Antibody Fv variants against small nuclear ribonucleoprotein G

Target, small nuclear ribonucleoprotein G: MSKAHPPELKKFMDKKLSMKLNGGRHVQGILRGFDPFMNLVIDECVEMATSGQQNNIGMVVIRGSSIIMLEALQRV

Starting Fv, with VH and VL each numbered sequentially: VH: EVQLVQSGAEVKKPGSSVKVSCKASGYTSTFSMMHWVRQAPGQGLEWIGEILLLTDKTKYNQKFKDRATLTVDKSTSTAYMELSSLRSEDTAVYYCARSDPEITNRAMGVWGQGTLVTVSS VL: DIQMTQSPSSVSASVGDRVTITCKASQSIMNNLAWYQQKPGKSPKLLIYKGGNLASGVPSRFSDSGSGTDFTLTISSLQPEDFATYFCQQYARGPLTFGGGTKVEIK

In silico complex, binder last:
């Protein structure tokens, strides 16, 4: 399976995303920017712990190499 | 490492504008945020706004939204804060400060030396 | 806006004392709090961010505690270089806001 070929990120600008990351981590947040290497600036980021606990982590950079799956939470 | 060097002190008349520069040297990340914070003499710290260097997207404290403009010239690694319609209560030291989301979130890990702006008639 | 209330406004202490500074948010900020030190004529310096993370070069005598609305900064054994003004700052929600400051003075 190829590394995720994310959809054109421009259409997801300012949309809430759900992302599955390496190591079983799961985060949600608002896409504020990206670069050609699929590194993402995510605002209002919340990490979903396996315990069910939600951790507000604010603004973060998600490295493209750590993204396994990405989806928009808005209906399309 | 990263250093922020600001332009020199300014004396302005009420009603005019000031543009303070903040030049970054050393390693800089395109994901960093540049913040502007002011401190009136003997007073606390007041956040003016931020600019995301990757996209030039800005957010402002509502208090300054109509008078403050934040910009970045990436070719010179220089951020600018312009404040218009100056009043005497705008007399303060103006700081640029940098946050790196991967390290400190929006906490400001690197600060410029400050620029005193004095507004007097 | 989230208001940050610091107390006390000043504290008089001796070298070796344990100093505690409190910071109260007007609504929950979880652990999205930073602490800064500022010496006269200098820029603020980041001490602690994101609940217990010491910034580079900050001595281990500095610590913080709290979550939600009530936070403390503790200096376990005050040193001569620690006489300064300390500010808390929330970054949970814009606008970013600072506490009013706590001046730690030599007794």
């Amino acid at each position: 399976m190829s590394k995720a070929h994310p959809p054109e990120l421009k259409k997801f600008m300012d949309k809430k995303l759900s992302m599955k990351l390496n190591g079983g981590r799961h985060v949600q947040g608002i896409l504020r920017g990206f670069d050609p290497f699929m590194n993402l600036v995510i605002d209002e980021c919340v990490e979903m712990a396996t315990s069910g606990q939600q951790n507000n982590i604010g603004m973060v950079v998600i490295r493209g190499s750590s993204i396994i799956m990405l989806e928009a939470l808005q209906r399309v | 490492e990263v250093q922020l060097v600001q332009s020199g002190a300014e004396v302005k008349k009420p009603g005019s504008s000031v543009k303070v520069s903040c030049k970054a040297s050393g390693y800089t990340s395109t994901f960093s945020m540049m913040h502007w914070v002011r401190q009136a003499p003997g007073q606390g710290l007041e956040w003016i706004g931020e600019i995301l260097l990757l996209t030039d997207k800005t957010k402002y404290n509502q208090k300054f939204k109509d008078r403050a403009t934040l910009t970045v010239d990436k070719s010179t690694s220089t951020a600018y804060m312009e404040l218009s319609s100056l009043r005497s209560e705008d007399t303060a030291v103006y700081y640029c400060a940098r946050s790196d989301p991967e390290i400190t979130n929006r906490a400001m890990g690197v600060w410029g030396q400050g620029t005193l702006v004095t507004v007097s008639s | 806006d989230i208001q940050m209330t610091q107390s006390p406004s000043s504290v008089s202490a001796s070298v070796g004392d344990r100093v505690t500074i409190t910071c109260k948010a007007s609504q929950s900020i979880m652990n999205n709090l930073a602490w800064y030190q500022q010496k006269p004529g200098k820029s603020p310096k980041l001490l602690i961010y994101k609940g217990g993370n010491l910034a580079s070069g900050v001595p281990s005598r500095f610590s913080d505690s709290g979550s939600g609305t009530d936070f403390t900064l503790t200096i376990s054994s005050l040193q001569p270089e620690d006489f300064a003004t300390y500010f808390c700052q929330q970054y949970a929600r814009g606008p970013l806001t600072f506490g009013g400051g706590t001046k730690v003075e030599i007794k």

All structures and binding effects described here are computed predictions, not laboratory measurements.

1. VH F31Y scores about level with the starting design, which remains the reference. In CDR-H1, the phenylalanine lies against target D35, N39, V41 and V61. Tyrosine keeps these contacts and adds hydrogen bonds to target D35 and N39. Elsewhere, CDR-H3 gains backbone hydrogen bonds to target M59 and V61, while VH K59 loses its salt bridge to target D43. The new bonds may do little more than repay that loss and the cost of taking polar groups out of water.

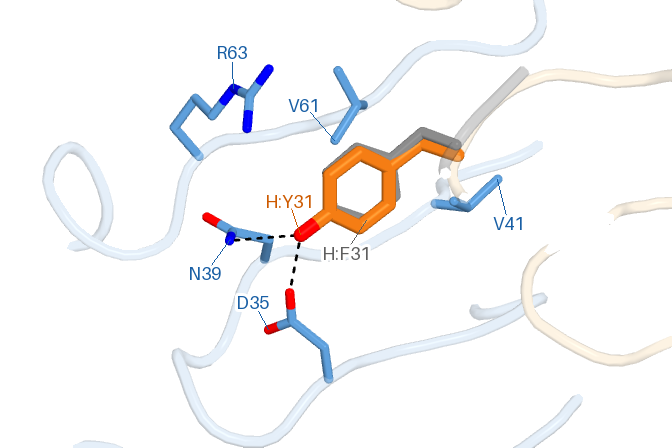
VH F31Y, with the old side chain in gray, the new one in orange, and target D35, N39, V41, V61 and R63 in blue. Dashes in these pictures mark polar contacts in a single prediction; a bond that most other predictions lack is treated as absent in the text.

2. VH L52Q comes out behind in the prediction and is dropped. The CDR-H2 leucine rests on V41, in a strand of the target. The mutant cannot be placed reliably, so the glutamine's contacts are unknown, but a polar amide is plausibly a poorer neighbor for valine than a hydrocarbon side chain is.

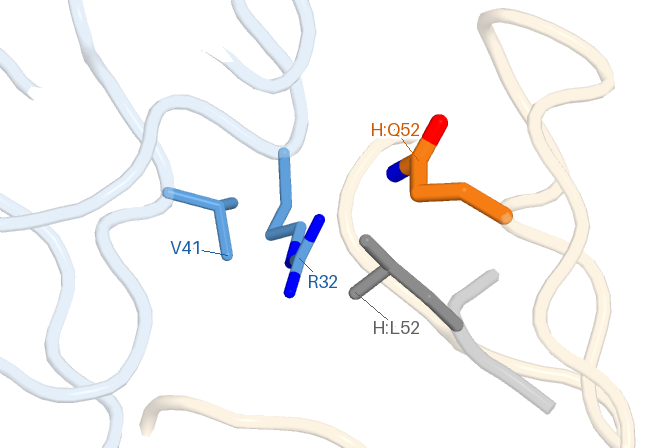
VH L52Q beside target R32 and V41.

3. VH P101I is predicted to stabilize the complex, and this mutant becomes the reference. The CDR-H3 proline contacts target M59 and V60, and isoleucine extends that coverage to target V61. New packing also appears between VH K57 and target M13, VH K59 and target R32, and VH N105 and target M59. The likely benefit is a closer fit between a branched, nonpolar side chain and this hydrophobic stretch.

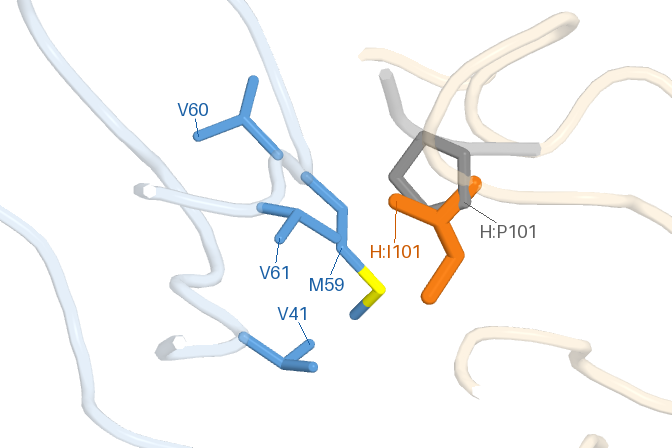
VH P101I with target V41, M59, V60 and V61.

4. With VL N32V, predicted affinity is essentially unchanged, and the asparagine stays. This CDR-L1 position gives up a hydrogen bond to the backbone of target N56 and instead leans against that residue. VL K50 also reaches target I57, while VH K59 loses its packing with target R32. Added nonpolar contact may roughly balance the missing bond.

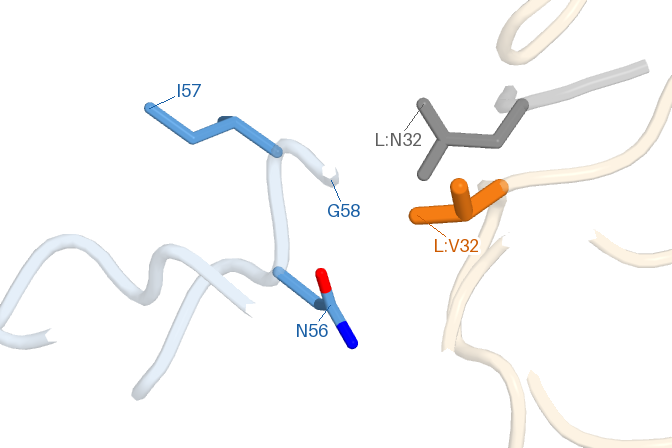
VL N32V near target N56, I57 and G58.

5. VH I101T scores far below the reference and is not kept. Isoleucine spans target M59, V60 and V61, whereas the threonine mutant has no dependable predicted arrangement on the target. Both side chains branch at the beta carbon, so branching alone seems insufficient. Threonine is shorter and would bring a hydroxyl to a largely nonpolar surface.

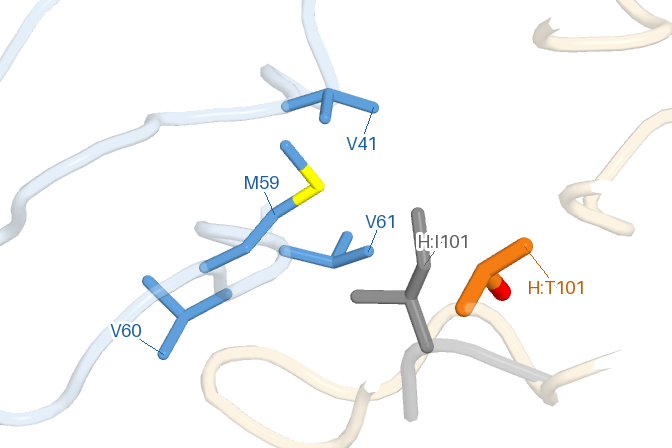
VH I101T laid onto the earlier design's pose, with target V41, M59, V60 and V61.

6. VH R106Y is predicted to destabilize the complex severely, so arginine is retained. From CDR-H3, the arginine forms a salt bridge with target D43 and lies along target M59. The mutant's placement is too uncertain to assign contacts. Tyrosine cannot supply the positive charge, and its rigid ring may fit poorly where a flexible chain sits.

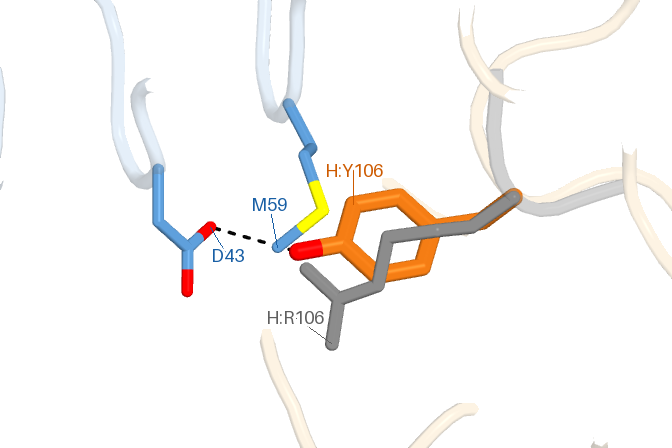
VH R106Y with target D43 and M59.

7. For VH R106F, predicted affinity is lower, and the reference stands. Phenylalanine preserves the contact with target M59 but forfeits the salt bridge to target D43. Packing is also lost between VH M33 and target M59, VH L52 and target V41, and VH K57 and target M13. Together, the aromatic mutants suggest that hydrophobic bulk here cannot replace arginine's combination of reach and charge.

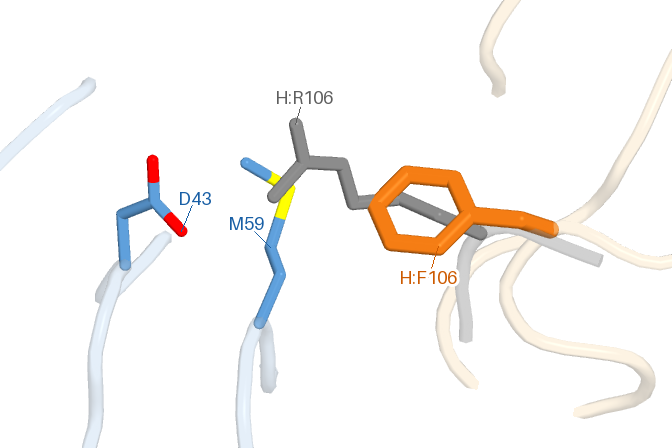
VH R106F beside target D43 and M59.

8. VL M30S comes out ahead in the prediction and is carried forward. The CDR-L1 methionine lies against target N55 and N56. Serine stays in contact with target N56 and hydrogen-bonds to its backbone, while nearby VL N32 gains a hydrogen bond to the same residue. A small polar side chain may let the loop settle against these asparagines more comfortably than a long, nonpolar one does.

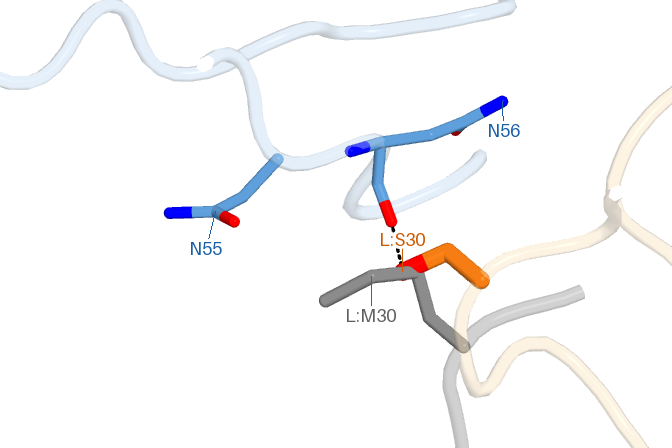
VL M30S next to target N55 and N56.

9. VH I101Y falls far behind the reference in the prediction and is discarded. No trustworthy binding geometry emerges to compare with the isoleucine's contacts on target M59, V60 and V61. A large ring with a polar tip probably exceeds what this site accommodates, which suggests that fit matters more than added surface.

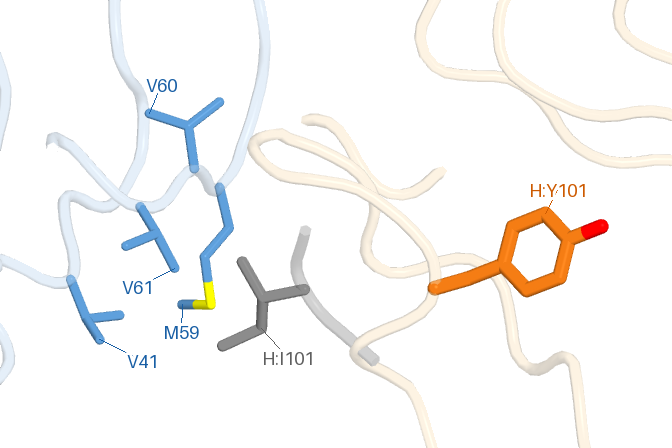
VH I101Y superimposed on the earlier design's pose, with target V41, M59, V60 and V61.

10. VH T55N scores above the reference and replaces it. The CDR-H2 threonine only grazes target R32 and G33, whereas asparagine makes a hydrogen bond to the backbone of target R32. Its amide extends farther than the threonine hydroxyl, which may be what brings the target strand within reach. The predicted gain comes even though VH L52 loses contact with target R32.

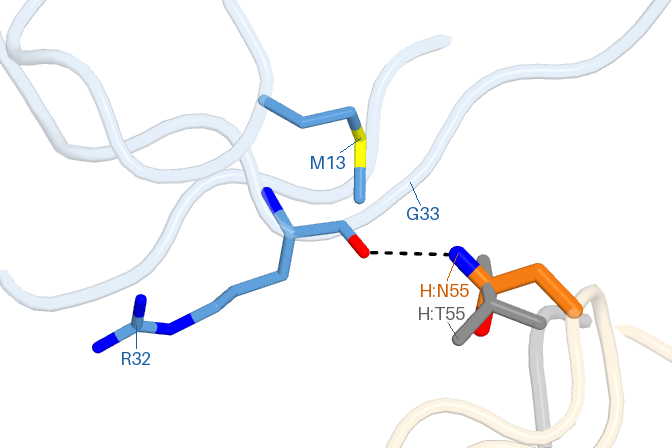
VH T55N with target M13, R32 and G33.

11. VL R93N leaves predicted affinity about where it is and is not adopted. The CDR-L3 arginine rests against target E44, while asparagine merely brushes target E44 and N56. VH K59 exchanges its packing with target R32 for a salt bridge to target D43, which may compensate. VL S30 also loses its hydrogen bond to the target N56 backbone, so that bond may not be the whole reason serine is favored.

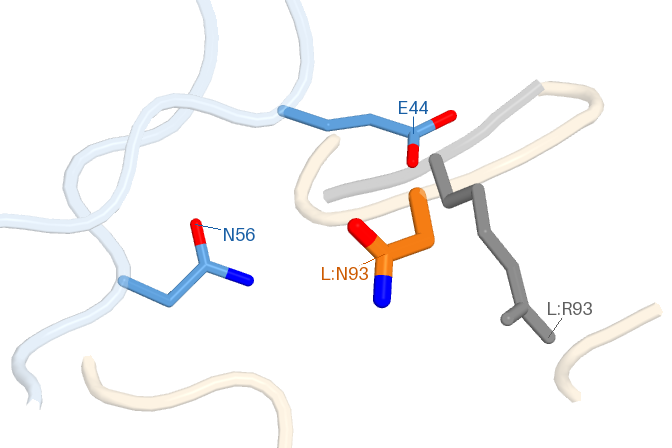
VL R93N near target E44 and N56.

12. With VH I101L + VL N32D, predicted affinity is much lower, and neither substitution is kept. Leucine holds on to target M59 but contacts target V41 in place of V60 and V61. The aspartate loses the asparagine's hydrogen bond to the target N56 backbone and scarcely reaches target I57. A new salt bridge from VH K57 to target D14 does not rescue the mutant. The altered side-chain shape, the added negative charge or both could be responsible, as neither substitution is tested alone.

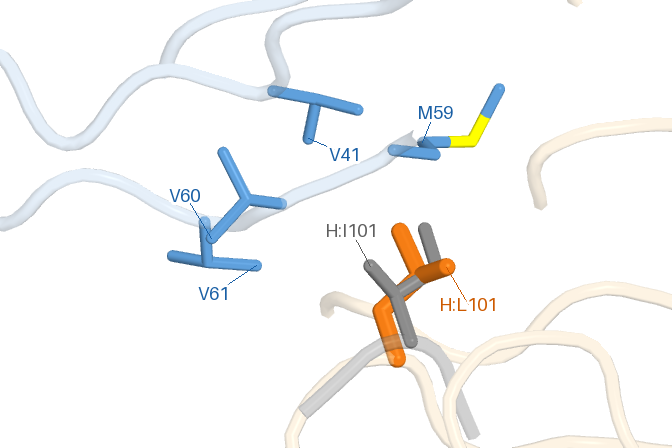
VH I101L with target V41, M59, V60 and V61.

13. VH K57V comes out roughly even in the prediction, leaving the reference as it is. The CDR-H2 lysine lies against target M13, while the shorter valine makes only glancing contact with target M13 and R32. VH K59 picks up a salt bridge to target D14. Either the lost packing contributes little, or the neighboring lysine makes up for it.

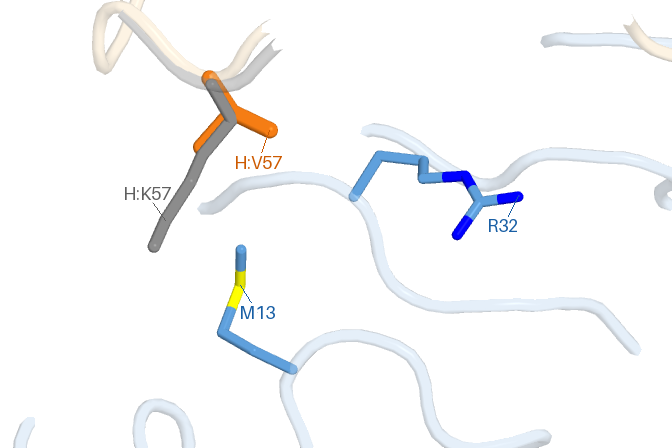
VH K57V beside target M13 and R32.

14. VL A92N scores on a par with the reference, so alanine stays. This CDR-L3 alanine sits at the fringe of target E44 and N56. Asparagine forms a hydrogen bond to target N56, and VH K59 loses its packing with target R32. A bond at the edge of an interface competes with water, which may explain the lack of a net gain.

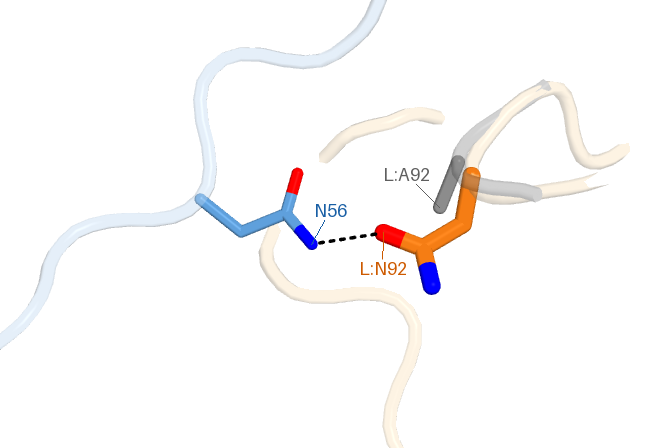
VL A92N next to target N56.

15. VH F31L is predicted to destabilize the complex and is set aside. In the reference, the ring covers target N39, V41 and V61, but leucine reaches only V61 of these. A new contact between VH L54 and target D35 does not make up the difference. Since tyrosine is tolerated here and leucine is disfavored, the position appears to need the breadth of an aromatic ring.

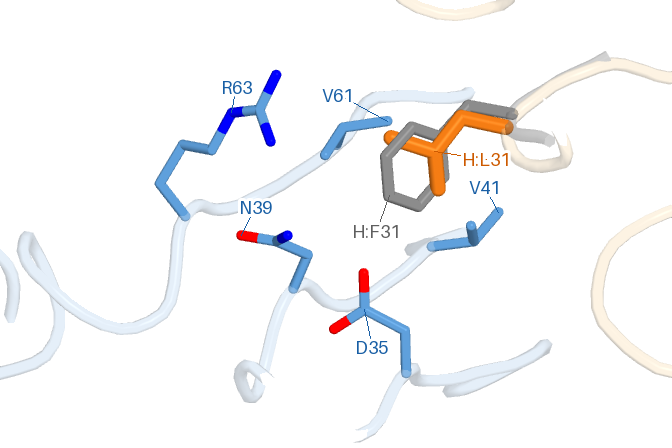
VH F31L with target D35, N39, V41, V61 and R63.

16. For VH N105W, predicted affinity is about the same, and the reference is retained. The CDR-H3 asparagine hydrogen-bonds to the backbone of target I57 and M59 and also packs against the latter. Tryptophan only skims target I57, M59 and V60, and VH K59 no longer rests on target R32. The contacts do not explain why these losses cost so little.

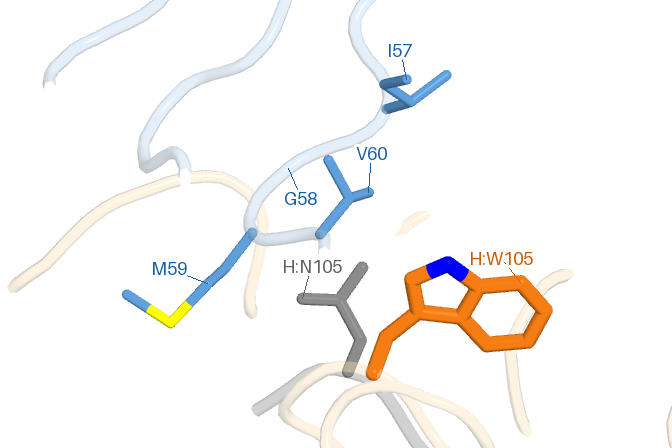
VH N105W alongside target I57, G58, M59 and V60.

17. VH M33L + VL N31S comes out ahead in the prediction, and both substitutions are kept. In CDR-H1, leucine contacts target M59 just as methionine does. In CDR-L1, neither asparagine nor serine makes a consistent contact with the target. VH L52 regains its packing with target R32. The less flexible leucine or a subtle adjustment of CDR-L1 could help, but the contacts offer no clear explanation, and neither substitution can be credited separately.

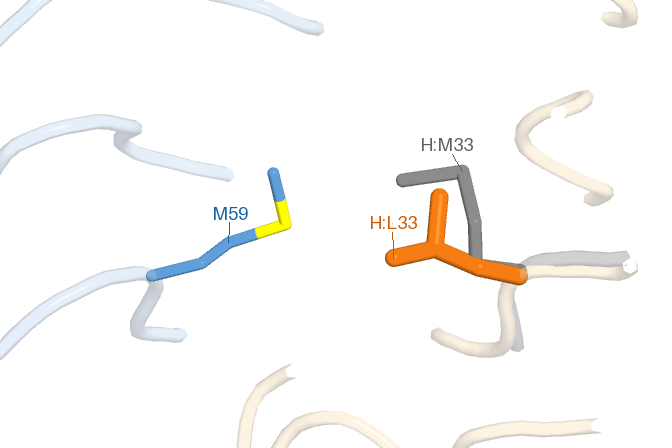
VH M33L beside target M59.

The best design overall is this last mutant, which carries VH M33L + VH T55N + VH P101I + VL M30S + VL N31S. It scores far above the starting design, and its interface is predicted with confidence.

Final sequence: VH: EVQLVQSGAEVKKPGSSVKVSCKASGYTSTFSLMHWVRQAPGQGLEWIGEILLLNDKTKYNQKFKDRATLTVDKSTSTAYMELSSLRSEDTAVYYCARSDIEITNRAMGVWGQGTLVTVSS VL: DIQMTQSPSSVSASVGDRVTITCKASQSISSNLAWYQQKPGKSPKLLIYKGGNLASGVPSRFSDSGSGTDFTLTISSLQPEDFATYFCQQYARGPLTFGGGTKVEIK

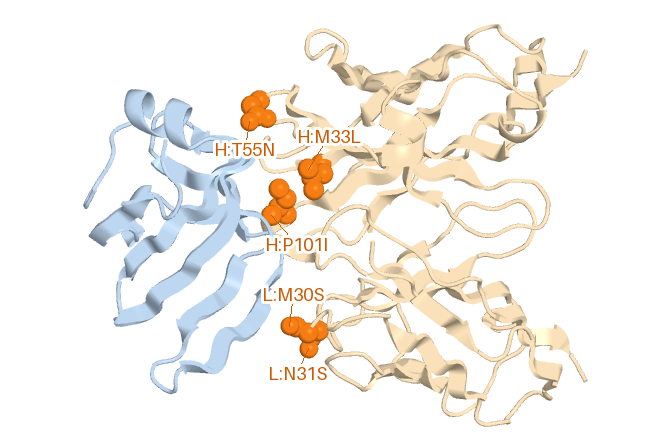
The whole final complex, with the target in pale blue, the binder in pale orange and the side chains that differ from the start as orange spheres.

The predictions favor a binder that covers the hydrophobic surface of target V41, M59, V60 and V61 with closely fitting VH side chains. That means isoleucine at VH 101, an aromatic ring at VH 31 and a nonpolar residue such as leucine at VH 52. Arginine is preferred at VH 106, where it pairs with target D43 while lying against target M59. VH L33 also contacts target M59, though its benefit is seen only together with VL S31. VH E102 forms a salt bridge to target R63, but its importance is untested.

Around this core, the predictions favor compact polar residues: asparagine at VH 55, reaching the backbone of target R32, and serine at VL 30, near target N56. VH 57, VH 105, VL 32, VL 92 and VL 93 each tolerate the replacement tried alone there, and an extra hydrogen bond does not by itself raise predicted affinity. The changes to avoid are threonine or tyrosine at VH 101, an aromatic residue at VH 106, glutamine at VH 52, leucine in place of the ring at VH 31, and the combination VH I101L + VL N32D.